Side-chain replacements in a minibinder against phosphoribosylglycinamide formyltransferase

This site asks a binder to deal with polar and greasy chemistry at once. It lies on phosphoribosylglycinamide formyltransferase from the Terrabacteria group, where strands and loops present charged groups, hydrophobic side chains and aromatic rings that can also form hydrogen bonds. All structures and binding outcomes here are computed predictions, not laboratory measurements.

The target sequence is: MTPEETAVLDRLRAVCLALPEVEERESHGEPTWFIRGKRTLAMFSSHHHGKRLGFWCPAPEGVQELRMEQDPDVFYRPPYVGVHGWLGVNLDAGPDWEDVEEIVRDAYLKVAPKTLAARLA

The 94-residue starting binder is: MEKEIIKMAEEILEELKGEIEKAGYSLRVEPDYIDVFNRKGEAVIRISVHGNLLELLYSNENIEKDYDKISRDEFYKLIKKALEAVIEHDAANQ

Backbone model:
């Protein structure tokens, strides 16, 4: 990984690990964050294998389409999971990290167990 | 070990070939993963292997299984369930 990719990964890691009971491990060859080791919060996407630098995460209904329409240079439909509304976020383009925090928080609230999600809210 | 796990996944997908071909789906097989593509050419399932760990990504699922702790029949059922889920979703959204 380049220094730039490492800096992006480190920043995203901090965002994910700030949330309750989030753990990191490798999944499908990429750093991935899980709630209680089971529910996927976010999957890192490196430039490796032709991917874009960024991450994929669950998103509330309709958000994938809305975000892609508003900023197609940043937001996209990832493979495998995108057909079910996951959001791809390009971090090469100098993302708004406050927006990234909101996106990751929304993913957390969507997929976390309800008792855990209630603690966050 | 990875080579043997991928070979078993290929064998299972060959047993499901009728369903795959009927849906117009296709496969790409690599040394440590298999991608399944729908009729539109979109990747909808990934089966990955890292050491003794099986990983299956599709829809809203990211499933991990220890190869030593899963039977071939259980692996067949996981792959078949994934294939049926993505085919059903495609049919509902045509």

Each variant is compared with the parent sequence, meaning the best design up to that point.

The first variant combines I45G in binder strand 3 with L57F in strand 4, and predicted binding is far weaker. Ile45 only grazes target Tyr80, while Leu57 nestles among target His28, Met43, Tyr80 and Val81. The variant has no reliable placement on the target. Glycine may loosen the strand or phenylalanine may crowd the site, but the effects cannot be separated.

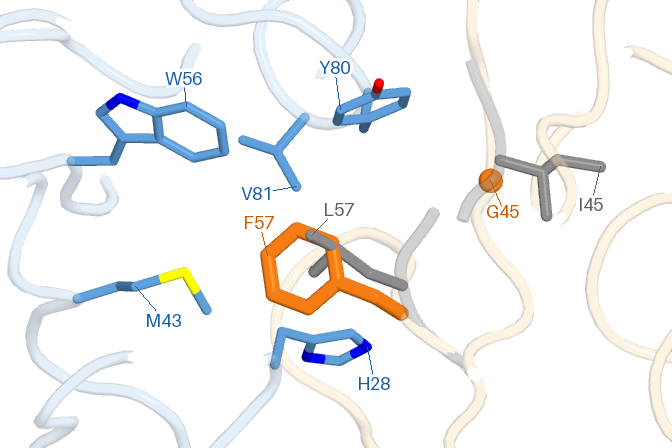
L57F and I45G near target His28, Met43, Tyr80 and Val81, with old side chains gray, new ones orange and target residues blue. Here and below, any dashes link polar atoms that lie close in one sampled model; the description keeps to bonds found in a majority of the models.

E64D, in strand 5, ranks worse. The shorter aspartate keeps the salt bridge to target Arg25, and binder Glu42 gains one to target Arg77. However, binder Ser48 stops packing against target His28, and binder Ser59 loses its backbone hydrogen bond to target Tyr80. Reaching the arginine with a shorter arm may shift the binder.

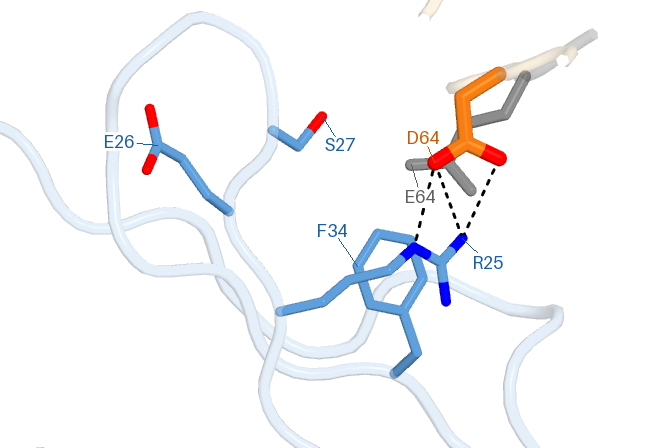
E64D with target Arg25, Glu26, Ser27 and Phe34.

E55S, in strand 4, comes out far behind in the prediction. Glu55 lies against target Ser27 and His28 and hydrogen-bonds to the His28 backbone. Serine gives no dependable complex, perhaps because it covers less of that surface.

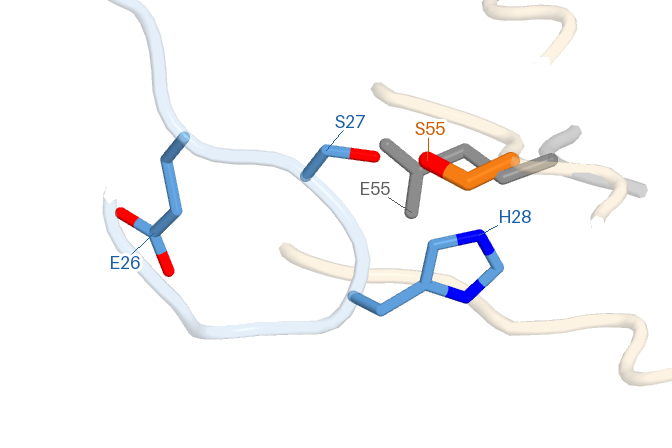
E55S beside target Glu26, Ser27 and His28.

Next door, L56T is predicted to bind much worse. Leu56 hardly meets target His28, so contacts do not explain why the docking becomes uncertain. The leucine may instead support the binder's own fold.

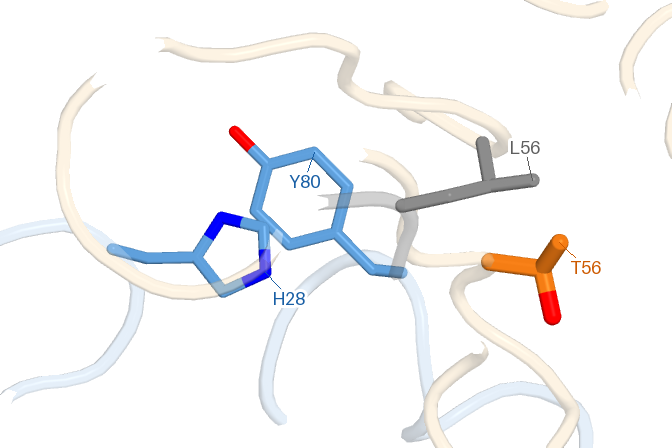
L56T laid onto the parent's pose, near target His28 and Tyr80.

With L57Q, predicted binding is far weaker. No convincing arrangement replaces the leucine's packing against target His28, Met43, Tyr80 and Val81. A polar amide is probably costly to bury in that largely hydrophobic spot.

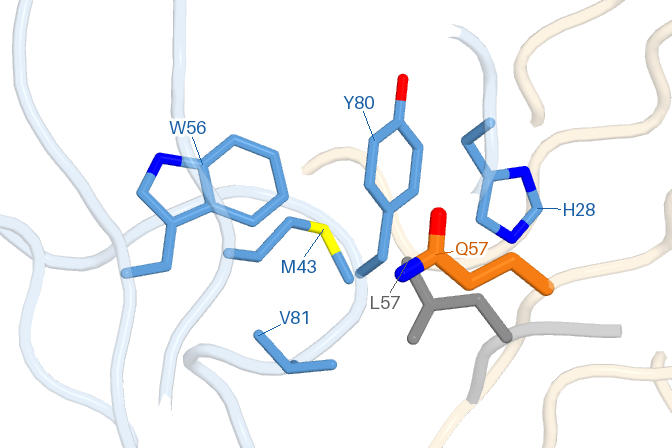
L57Q among target His28, Met43, Trp56, Tyr80 and Val81.

N62L, in strand 5, ranks far worse. Asn62 hydrogen-bonds to target Ser27 and His28. Leucine is similar in size but cannot make those bonds, which may be why its binding mode is unresolved.

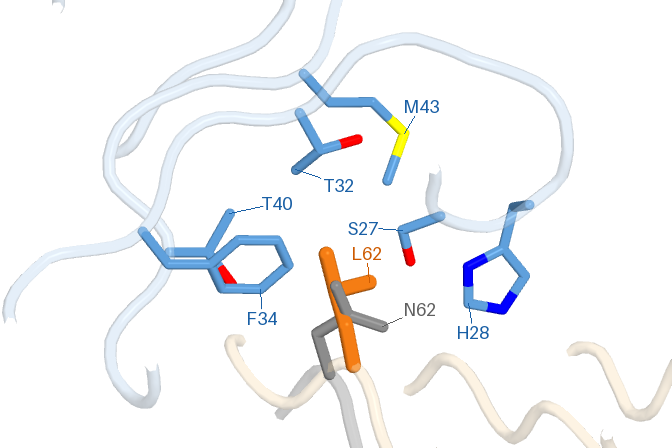
N62L with target Ser27, His28, Phe34 and Thr40.

The loop replacement N60Q comes out behind in the prediction. Asn60 hydrogen-bonds to target Trp86, whereas the glutamine variant cannot be placed reliably. The amide is retained, so the extra length is the likely problem.

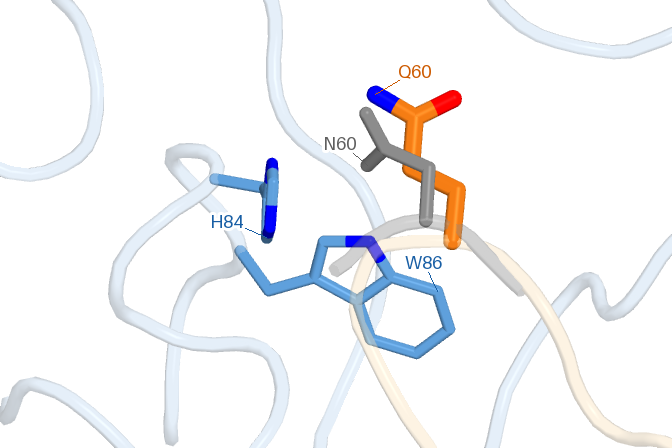
N60Q beside target His84 and Trp86.

In the same loop, S59E is predicted to bind better and becomes the parent sequence. Glutamate keeps the backbone hydrogen bond to target Tyr80 and the packing against target His84, but gives up serine's hydrogen bond to that histidine. Binder His89 also loses contact with His84 and gains a hydrogen bond to the target Val83 backbone. A longer side chain may suit this edge of the site.

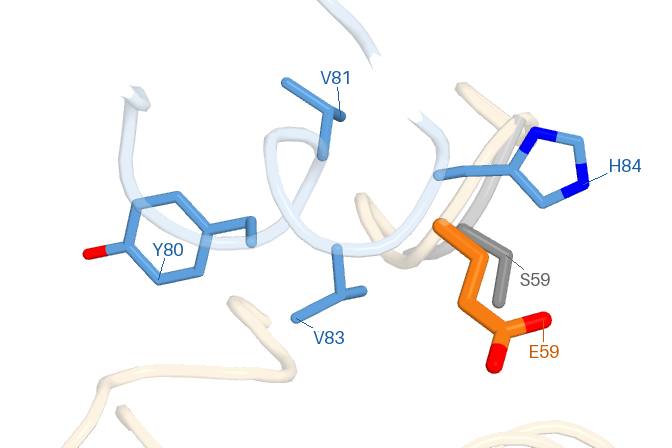
S59E with target Tyr80, Val81, Val83 and His84.

On this new parent, E55S ranks far worse. Glu55 still rests on target Ser27 and His28, and serine again leaves the complex uncertain, so Glu59 apparently cannot compensate.

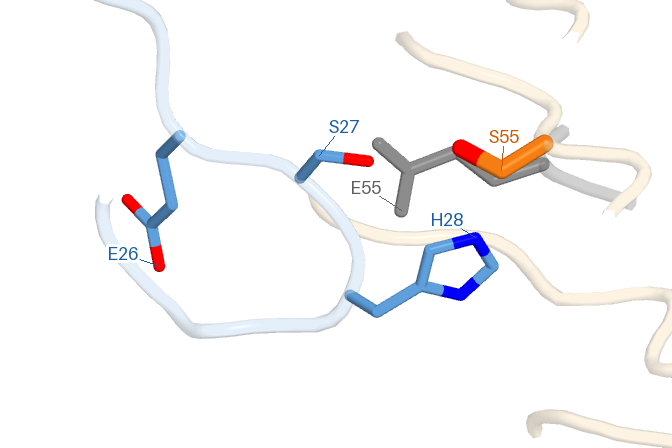
E55S near target Glu26, Ser27 and His28.

N62G makes predicted binding much weaker. It removes the amide that bonds to target Ser27 and His28, and no trustworthy pose remains. Since leucine and glycine both fare poorly, the polar group seems to be what matters.

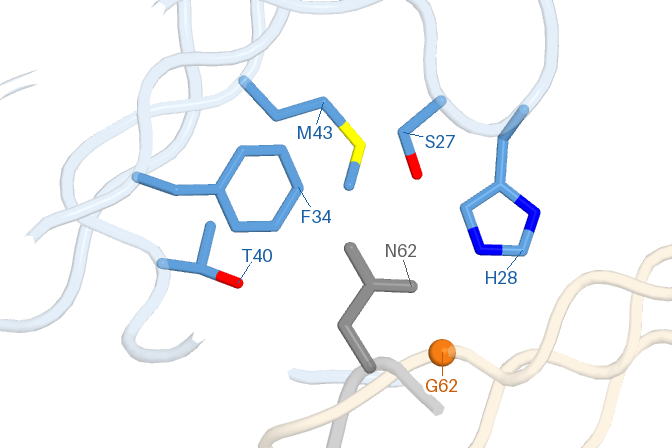
N62G with target Ser27, His28, Phe34 and Thr40.

N60Q, now alongside Glu59, comes out far behind in the prediction. In this parent, Asn60 leans on target His84 as well as bonding to target Trp86. Glutamine yields no clear docking, and the snugger fit may explain the larger penalty.

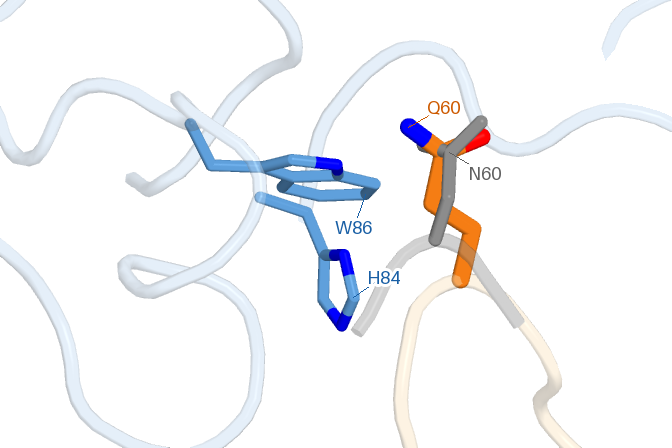
N60Q near target His84 and Trp86.

Pairing V44L in strand 3 with E55S gives far weaker predicted binding. Val44 only brushes target Tyr80, Glu55 engages target Ser27 and His28, and the variant has no settled position. E55S is damaging enough alone, so little can be concluded about Leu44.

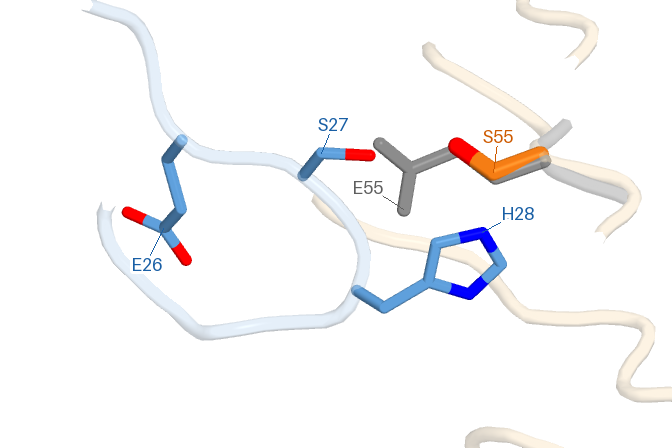
E55S alongside target Glu26, Ser27 and His28.

D35W, in strand 2, is predicted to bind much worse. Asp35 touches target Tyr80 and hydrogen-bonds to it. Tryptophan removes the carboxylate and adds a bulky ring, either of which could account for the lack of a credible complex.

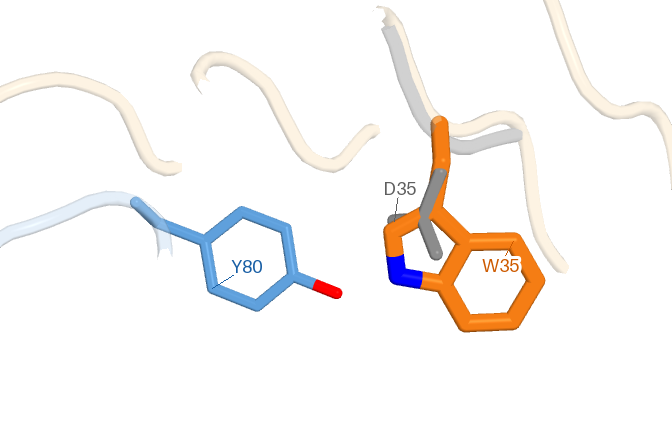
D35W laid onto the parent's pose, beside target Tyr80.

The loop replacement A43V ranks far worse. Ala43 sits against target Tyr80, and their backbones share a hydrogen bond. The valine variant finds no reliable fit, possibly because branching obstructs that close approach.

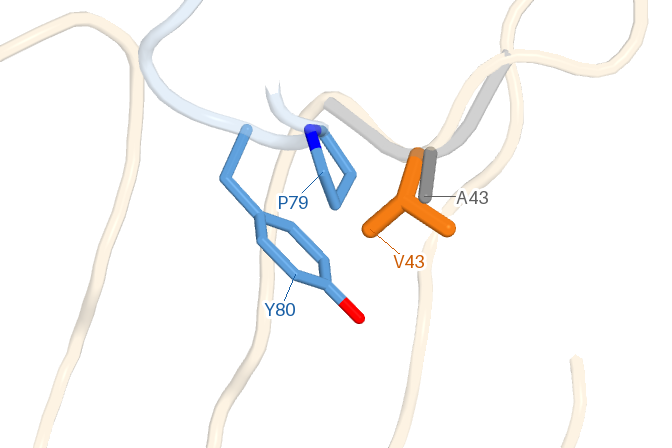
A43V laid onto the parent's pose, near target Pro79 and Tyr80.

E30K in strand 1 and H89F in helix 2 together come out ahead in the prediction, and both are carried forward. Position 30 has no consistent target contact before or after. Phe89 loses histidine's hydrogen bond to the target Val83 backbone but packs against both Val83 and His84, while binder His50 now meets target Glu26. Either the more hydrophobic ring or the charge change could be responsible.

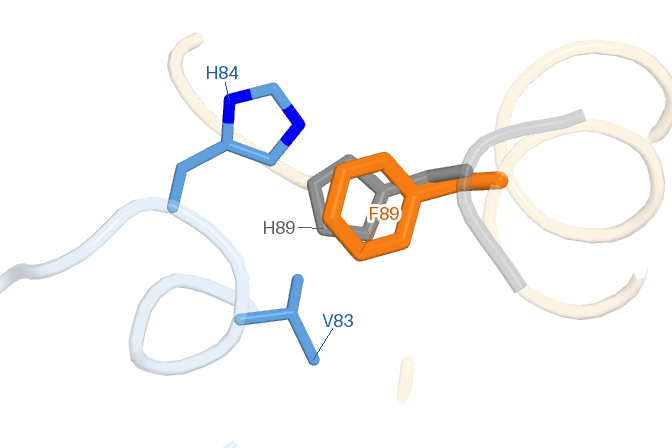
H89F beside target Val83 and His84.

In this background, E55S is predicted to bind far worse. This time the contacts are interpretable: serine keeps the packing and hydrogen bond at target His28 but no longer lies against Ser27. Binder Glu59 loses its backbone bond to target Tyr80, and binder Asn60 comes off target His84. New contacts from binder Arg46, Asn62 and Glu64 to target His28, Phe34 and Ser27, respectively, do not make up for it. Glutamate's reach therefore seems to matter beyond its hydrogen bond.

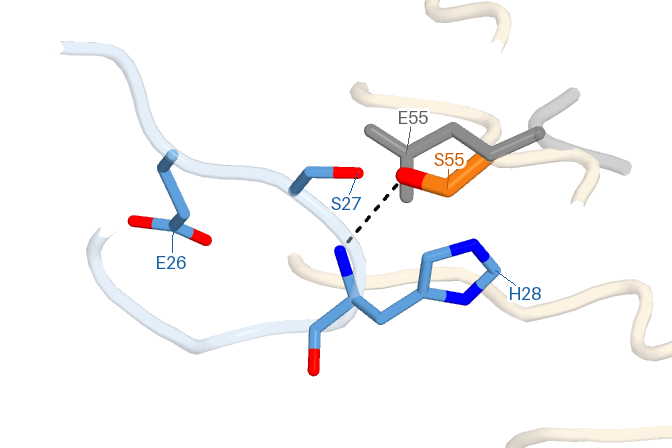
E55S with target Glu26, Ser27 and His28.

E64D ranks far worse on this parent. Glu64 forms the salt bridge to target Arg25, and with aspartate the binder's placement is now doubtful. This again suggests that charge needs the proper reach.

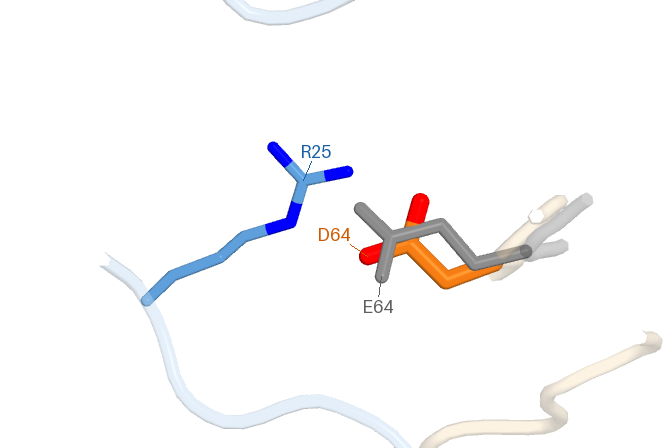
E64D beside target Arg25.

With E59Q, predicted binding is stronger, and the replacement is kept. Glutamine preserves the backbone bond to target Tyr80 and the packing against target His84, while binder Phe89 loses its His84 contact. These contacts do not explain the gain, but negative charge appears unnecessary at position 59.

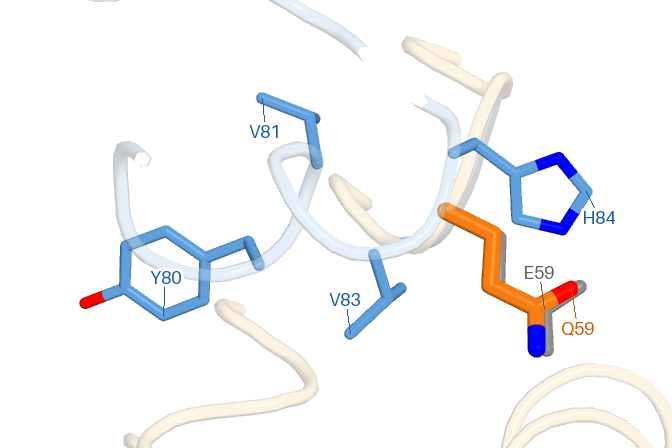
E59Q with target Tyr80, Val81, Val83 and His84.

The best design overall carries E30K, S59Q and H89F. It ranks far better than the start and has a confidently predicted interface.

Its sequence is: MEKEIIKMAEEILEELKGEIEKAGYSLRVKPDYIDVFNRKGEAVIRISVHGNLLELLYQNENIEKDYDKISRDEFYKLIKKALEAVIEFDAANQ

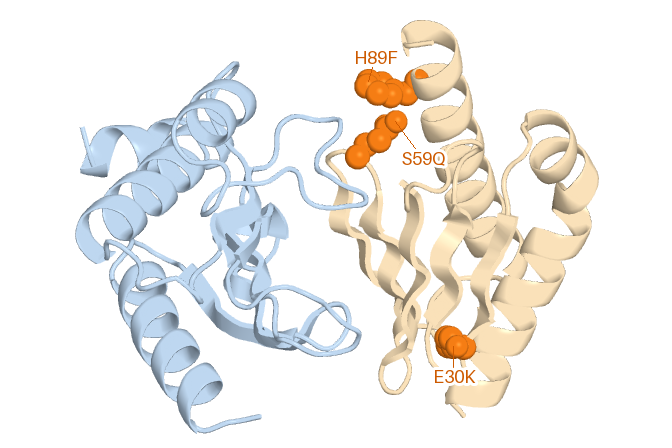
The whole final complex, with the target pale blue, the binder pale orange and side chains that differ from the start as orange spheres.

The predictions favor a binder with a hydrophobic center and closely fitted polar groups around it. Binder Leu57 supplies that center, against target His28, Met43, Tyr80 and Val81. Target Tyr80 is also held by binder Asp35 and Arg46, and by backbone bonds from a small Ala43 and from position 59. Around target Ser27 and His28, the binder does best with a long glutamate at 55 and an asparagine at 62, supported by Ser48, while Glu64 reaches target Arg25.

Along the target loop bearing Val83, His84 and Trp86, the predictions prefer asparagine at binder position 60, and glutamine over glutamate or serine at 59. Binder Phe89 fits there too, although its benefit is not separated from that of Lys30. The changes to avoid in the binder are shortening the glutamates at 55 and 64, lengthening Asn60, removing the amide at 62, adding bulk at 35 or 43, and making Leu56 or Leu57 polar.